Fitting a helical minibinder to a HEPN domain-containing protein

A surface that mixes hydrophobic and polar side chains sets a binder two tasks: to cover the exposed hydrocarbon, and to compensate any polar groups that it strips of water. The site considered here, on a HEPN domain-containing protein from Eubacteriales, posed both to a minibinder of two helices. All complexes were modeled, so the structures and binding outcomes are predictions rather than measurements.

Target sequence: MSRARKGGRDSLYYYKWLDKALLDLQAARILMTWNGDTCNIAFHCQQAIEKALKGYLLFKTGRHFDGHNLTYLCRQAVQQDEMFTEWLDESAALNNLYIETRYPTDLPVAIDEHACRQYFAMAENMFAAIRQELYDEGRPHKIKK

Starting binder sequence: SRLSPPERALIEKQIRQFERSAEFLIRIGEAGAPEEVISHSIELLRGQAARLKRILEEDARRR

A model of the two together, with the target as the first chain:
């Protein structure tokens, strides 16, 4: 559990979340390229968004956010910037793909390839928007591509 | 929170799918996909399988 933290170096580690989010985006892209399982692709998109939101919130608020509830994380991000309002519905849909946030038998049997590509596009767009906002606010650490 | 036989069978199928996906990732890593990304993906998929196995183990203890 995180407590309110003094401003300073702790919020600078937001880049570690974004580095890991990028790994999940790259994993999703590789799975799509090699015709991997669409459920695994969507899972990596969910992980990318979760990590990107956690990094964003750490930077903007100085607080660590825990858990895997994408709806909650996205709502917290909306409090910081209304641009995240556009992703609330998609965050809720992806939230249902994480095992701990749902009953195991609610796992979809298969995810349509078109829907899967839309989840990937959302994850890329949200990550890029977060990266751009944090870059504009002036941190010297370069977020890996 | 007791699992029915069809629910247990579904979870067992999901575990096998995650494990097969990890084996698939090993193969494409050998074919040239970036090792860091592949290792990251394998770790996460194996973690998902482990979570499902724990759900089955917990259900078995309740019987």
């Amino acid at each position: 559990m995180s407590r309110a933290r003094k401003g300073g170096r702790d919020s600078l580690y937001y880049y570690k979340w974004l580095d890991k989010a990028l790994l999940d985006l790259q994993a999703a892209r590789i799975l799509m390229t090699w015709n991997g399982d669409t459920c695994n692709i969507a899972f990596h998109c969910q992980q990318a968004i979760e990590k990107a939101l956690k990094g964003y919130l750490l930077f903007k608020t100085g607080r660590h956010f825990d858990g895997h509830n994408l709806t909650y994380l996205c709502r917290q991000a909306v409090q910081q910037d209304e641009m995240f309002t556009e992703w609330l519905d998609e965050s809720a849909a992806l939230n249902n793909l994480y095992i701990e946030t749902r009953y195991p038998t609610d796992l979809p049997v298969a995810i349509d390839e078109h829907a899967c590509r839309q989840y990937f596009a959302m994850a890329e767009n949200m990550f890029a928007a977060i990266r751009q906002e944090l870059y504009d606010e002036g941190r010297p650490h370069k977020i890996k591509k | 929170s007791r699992l029915s036989p069809p629910e247990r069978a579904l979870i067992e199928k999901q575990i096998r799918q995650f494990e097969r996906s990890a084996e698939f990732l090993i193969r494409i890593g050998e074919a040239g996909a970036p090792e860091e990304v592949i290792s990251h993906s394998i770790e996460l998929l194996r973690g998902q399988a482990a979570r499902l196995k724990r759900i089955l183990e917990e259900d078995a203890r309740r019987r």

Each round changed binder residues in the reference, the best design so far, which was initially the starting binder.

1. The Glu7→Ile + Phe24→Glu + Glu35→Asp variant was predicted to bind far less tightly than the reference. Phe24, in the first helix, had rested against target Leu31, Trp34 and Gly36, whereas glutamate only grazed that region. A carboxylate probably suited this hydrophobic patch poorly, although the change was not isolated. Position 7 moved from target Thr105 to Pro104, and position 35 remained without a steady partner.

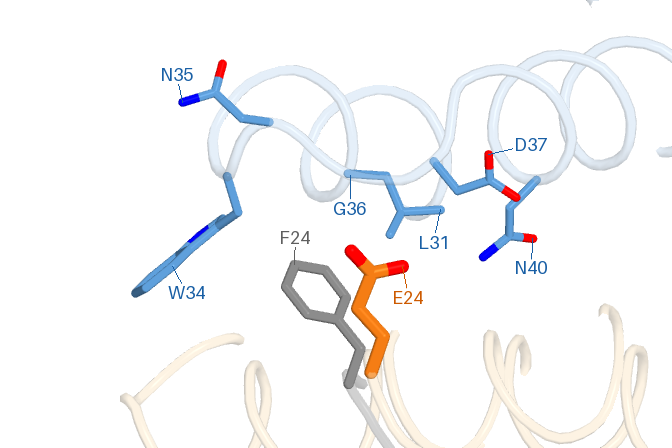
Phe24→Glu is shown with the old side chain gray, the new one orange, and target residues including Leu31, Trp34 and Gly36 blue. Each close-up shows one of several predicted models, with close polar atoms joined by dashes; some don't hold up in repeat predictions, and the text doesn't count them.

2. Introduced into the binder, Leu10→Met + Phe18→His lowered the predicted affinity. In the first helix, Leu10 had touched target Thr105 and Phe18 had covered target Ile99. Neither replacement held a steady contact, and the smaller, more polar histidine may have been a poor cover for isoleucine.

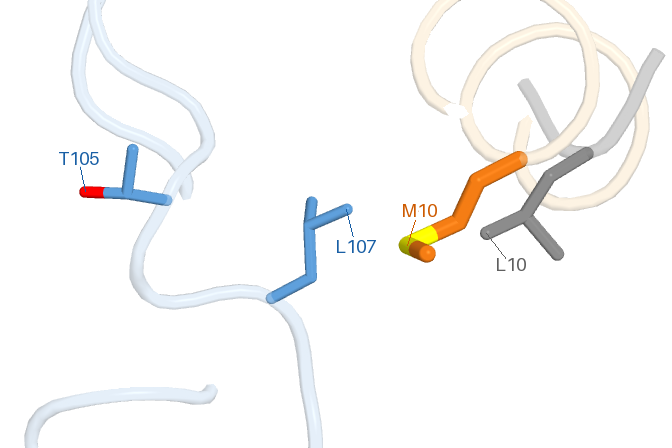
Leu10→Met is shown with target Thr105 and Leu107.

3. Modeled binding by the Glu7→Gln + Gln14→Glu + Ile28→Leu variant fell far behind that of the reference. These first-helix positions had met target Thr105, Leu107 and Trp34, respectively. The variant could not be placed reliably, so contacts could not explain the loss.

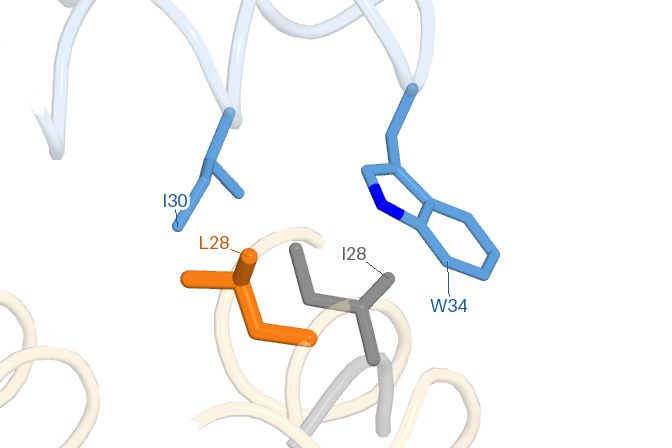
Ile28→Leu is overlaid on the reference pose beside target Ile30 and Trp34.

4. The Glu7→Ile + Leu45→Ala + Arg51→Trp variant was expected to bind less tightly than the reference. In the second helix, alanine lost the hold of Leu45 on target Asn40 and Phe43, while tryptophan gave up a hydrogen bond to target Tyr98 and a salt bridge to target Glu100. Either loss could have contributed. Ile7 only brushed target Thr105.

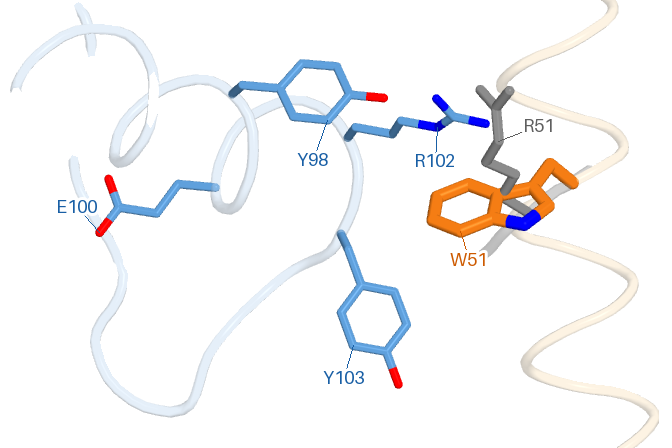
Arg51→Trp is shown with target Tyr98, Glu100, Arg102 and Tyr103.

5. Together, Ile11→Leu + Gln14→Leu + Ser41→Gly severely compromised the computed affinity. Ile11 and Gln14 had lain against target Pro104 and Leu107, and Ser41 had hydrogen-bonded to target His44. No dependable arrangement emerged, but glycine lacks the hydroxyl for that bond and may also have loosened the second helix.

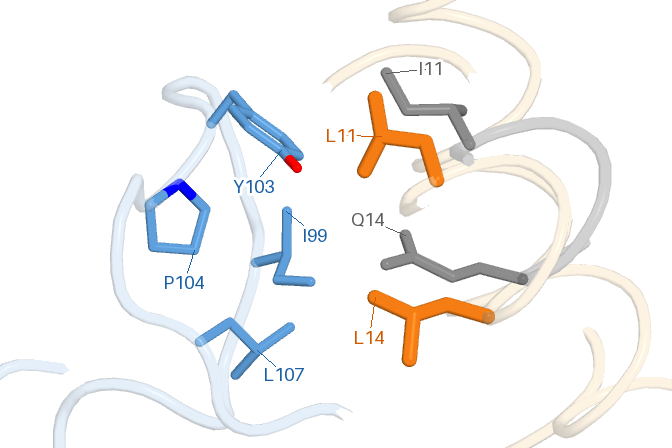
Gln14→Leu + Ile11→Leu is shown with target Ile99, Tyr103, Pro104 and Leu107.

6. Predicted binding by the Leu10→Val + Leu25→Lys + Leu52→Val variant trailed that of the reference by a wide margin. The leucines had contacted target Thr105, Leu31 and Ile99, respectively. The new placement was uncertain, leaving a charge beside target Leu31 and valine's weak helix propensity as possible causes.

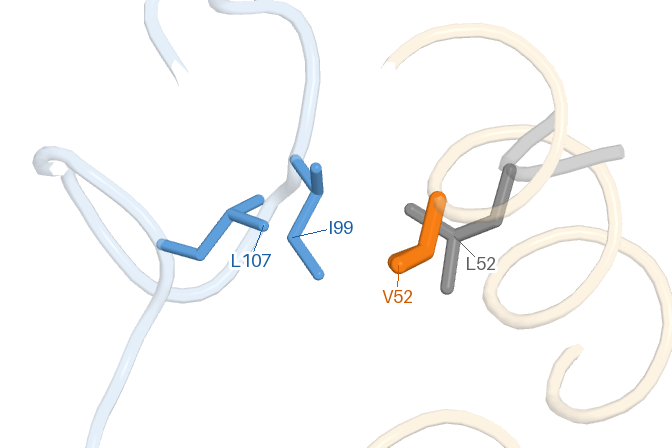
Leu52→Val is shown with target Ile99 and Leu107.

7. The Phe24→Glu + Leu44→Ala variant was predicted to bind much more weakly than the reference. Glu24 reached target Gly36 but no longer covered Leu31 or Trp34, and Ala44 lost the leucine's contacts with target Phe43 and His44. The binder shifted, plausibly because both helices had surrendered hydrophobic packing.

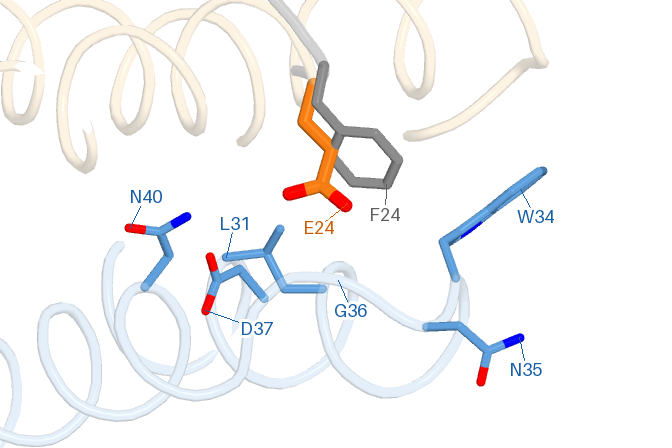
Phe24→Glu is shown with target residues including Leu31, Trp34 and Gly36.

8. Introducing Phe24→Tyr + Arg51→Tyr sharply reduced the modeled affinity. Tyr24 stayed against target Trp34 and hydrogen-bonded to its backbone, but left target Leu31 and Gly36. Tyr51 lay on target Ile99, without the arginine's bonds to target Tyr98 and Glu100. The new hydrogen bond apparently did not repay these losses.

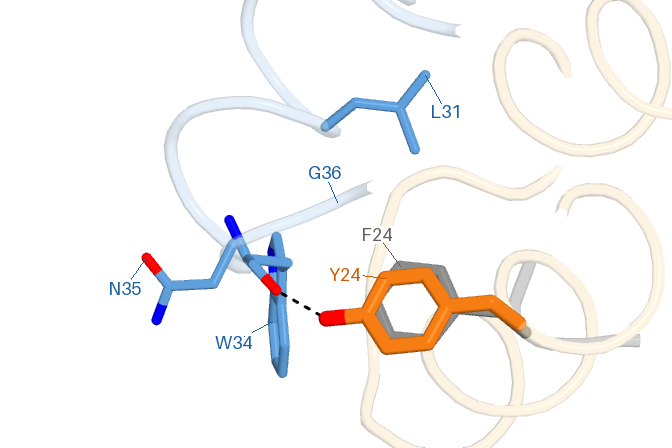
Phe24→Tyr is shown with target Leu31, Trp34, Asn35 and Gly36.

9. Computed binding by the Ser21→His + Ala31→Ser + Val37→Leu variant fell far short of the reference. His21 kept the serine's hydrogen bond to target Asn40 and added another to target His44, while Ser31 remained on target Trp34. Leu37 retained target Ile30 but lost Gln26 and Ala27. The binder shifted, suggesting that the larger side chains did not fit the original arrangement.

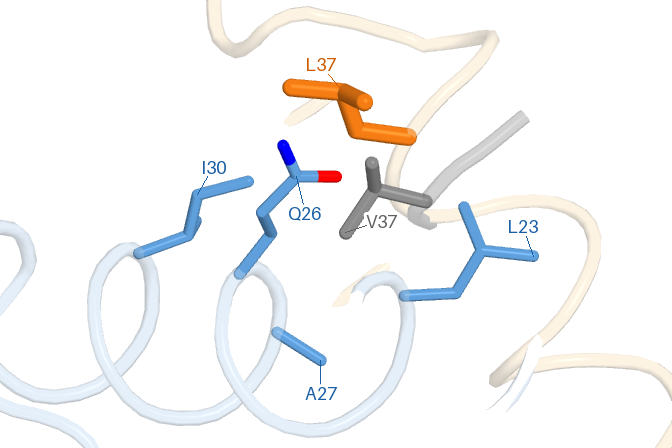
Val37→Leu is shown with target Leu23, Gln26, Ala27 and Ile30.

10. The Phe18→Tyr + Ala31→Glu + Ala33→Gly variant was predicted to bind more tightly and became the reference. The ring at position 18 moved from target Ile99 to Asn40, a polar neighbor that may suit tyrosine. Position 31 lost contact with target Trp34, and loop position 33 no longer brushed target Ile30. These contacts did not clearly explain the gain.

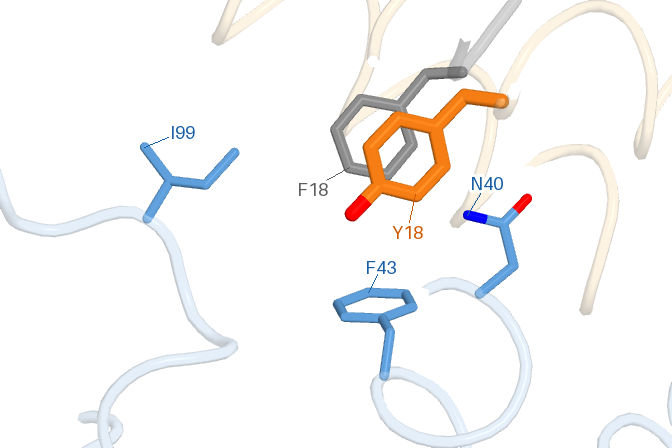
Phe18→Tyr is shown with target Asn40, Phe43 and Ile99.

11. Introduced into this reference, Leu25→Arg + Pro34→Phe + Val37→Leu greatly lowered the expected affinity. Leu25 had covered target Leu31, the loop residue Pro34 had met target Ile30, and Val37 had sat on target Gln26 and Ala27. No trustworthy complex resulted, but charge at position 25 and bulk at 37 were again suspects.

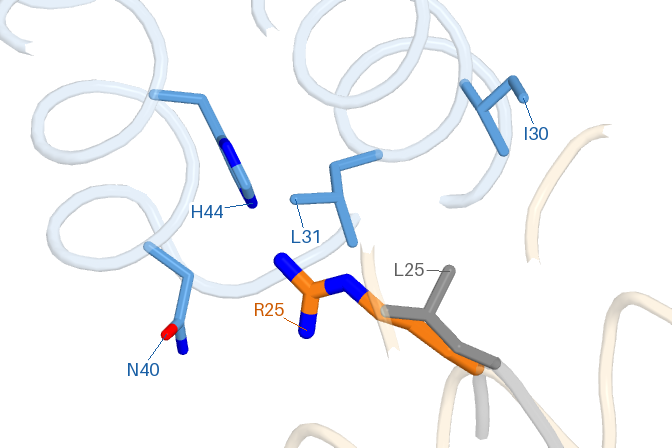
Leu25→Arg is shown with target Ile30, Leu31, Asn40 and His44.

12. Modeled binding by the Arg2→Trp + Ile28→Ser variant lagged far behind that of the reference. Position 2 made only glancing contact before and after. Ser28 still touched target Trp34 but presumably covered less of the ring than isoleucine had. Binder Gln17 also lost its hydrogen bond to target Asp37.

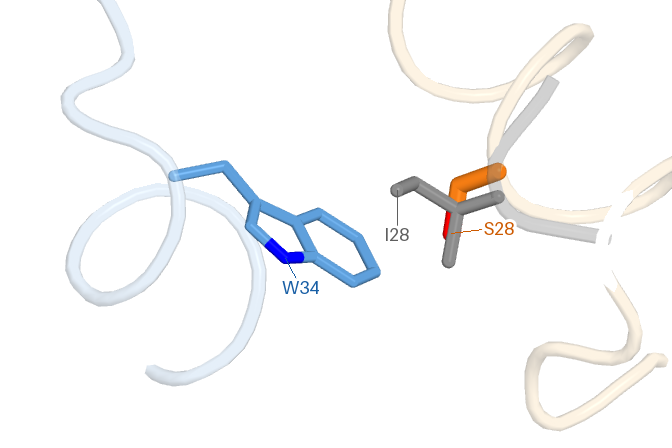
Ile28→Ser is shown with target Trp34.

13. The Ile11→Thr + Arg51→Leu + Glu58→Val variant was predicted to bind about as tightly as the reference, which was retained. Position 11 lost target Pro104, Leu51 settled on target Ile99, and position 58 stayed free. Arg51 only grazed the target in this reference, which may explain why it could be replaced.

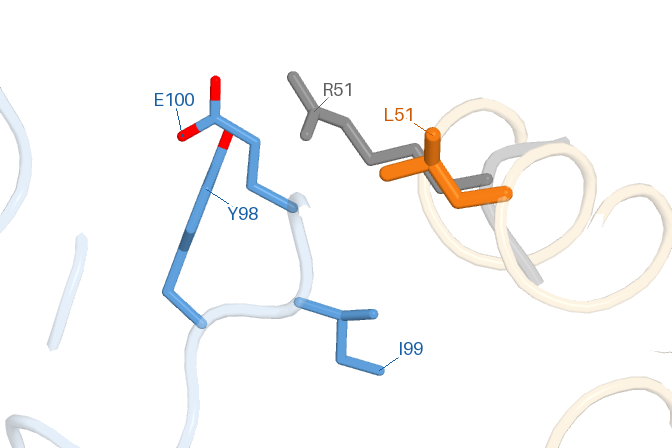
Arg51→Leu is shown with target Tyr98, Ile99 and Glu100.

14. Introducing Leu10→Tyr + Gln17→Lys improved the computed affinity, and both changes were carried forward. Leu10 had by then no steady partner, whereas Tyr10 reached target Pro108. Lys17 replaced the glutamine's hydrogen bond to target Asp37 with a salt bridge. Charge pairing, ring packing or both could have helped.

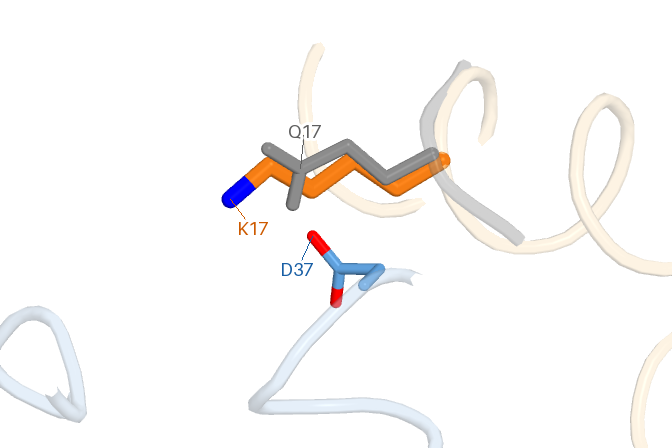
Gln17→Lys is shown with target Asp37.

15. Predicted binding by the Leu44→Phe + Ile55→Leu variant was far below that of the reference. Leu44 had nestled against target Phe43 and His44, while Ile55 had scarcely met target Thr101 and Arg102. A rigid ring at position 44 may have been too large, but the modeled placement was too uncertain to show this.

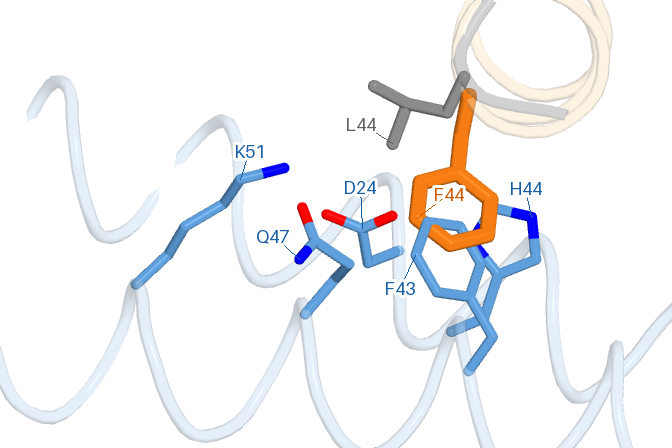
Leu44→Phe is overlaid on the reference pose near target residues including Phe43, His44 and Gln47.

16. The Ser1→Asp + Ser21→Thr + Phe24→Leu variant was expected to bind more tightly and became the reference. Thr21 preserved the hydrogen bond to target Asn40 and added packing against it and target Leu31. Leu24 kept target Trp34 but released Leu31, and Asp1 had no steady partner. Binder Ile28 and Val37 gained contact with target Ile30. Threonine's extra methyl and the smaller leucine may together have allowed a closer fit.

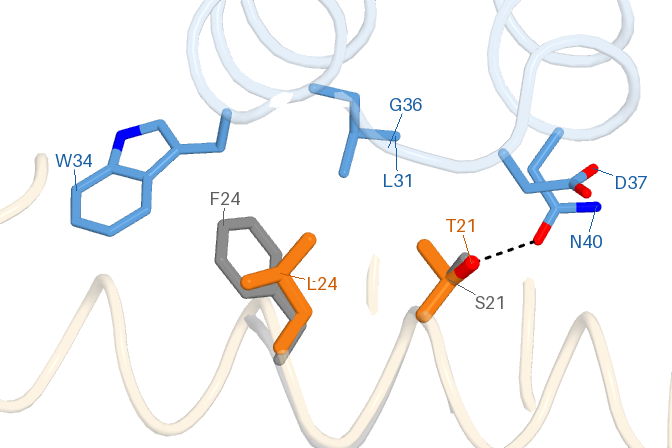
Ser21→Thr + Phe24→Leu is shown with target residues including Leu31, Trp34 and Asn40.

17. In combination, Tyr10→Leu + Ser41→Ala + Leu44→Pro weakened the predicted affinity. Position 10 traded its latest partner, target Pro104, for Leu107, and Ala41 lost the hydrogen bond to target His44. Pro44 lay against target Phe43, which Leu44 by then only skimmed, but proline lacks a backbone NH and may have strained the helix.

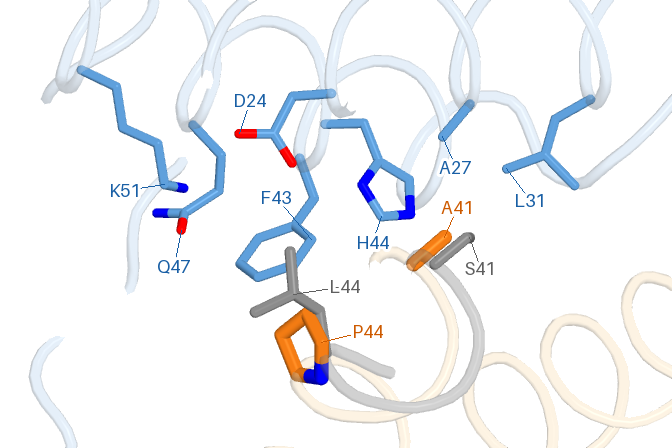
Leu44→Pro + Ser41→Ala is shown with target residues including Ala27, Phe43 and His44.

18. Modeled binding by the Glu7→Ala + Leu24→Gln + Ile28→Leu variant resembled that of the reference, which was kept. Ala7 left target Pro104, but Gln24 still lay on target Trp34, and Leu28 on target Ile30 and Trp34. In this setting, position 24 seemed to tolerate a neutral polar side chain, and position 28 another aliphatic one.

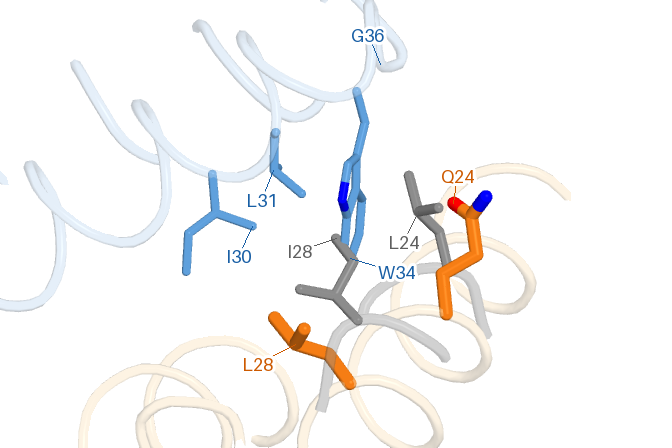
Ile28→Leu + Leu24→Gln is shown with target Ile30, Leu31, Trp34 and Gly36.

The best design was that of round 16, which also carried the changes from rounds 10 and 14. It was predicted to bind far better than the starting binder, and its interface was modeled with confidence.

Final binder sequence: DRLSPPERAYIEKQIRKYERTAELLIRIGEEGGPEEVISHSIELLRGQAARLKRILEEDARRR

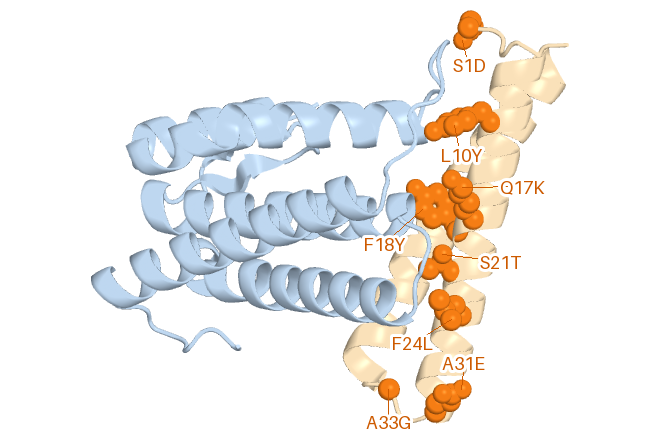
The final complex is shown with the target pale blue, the binder pale orange, and side chains that differ from the start as orange spheres.

Because no change was tested alone, the preferences of this target remain inferences. The predictions favored hydrophobic cover for target Ile30, Leu31 and Trp34, supplied by binder Leu24, Leu25, Ile28, Pro34 and Val37, with binder Leu45 against target Phe43. Around this packing they favored matched polar groups: a cation at binder position 17 for target Asp37, small hydroxyl side chains at 21 and 41 for target Asn40 and His44, and tyrosines at 10 and 18. Binder His40, never varied, hydrogen-bonded to target Asp24.

The predictions disfavored designs with glutamate at binder position 24, a positive charge at 25, serine at 28, histidine at 21 or leucine at 37. They also went against designs that removed the hydroxyl at 41, shortened Leu45, or replaced Leu44 with a very small, aromatic or helix-breaking residue.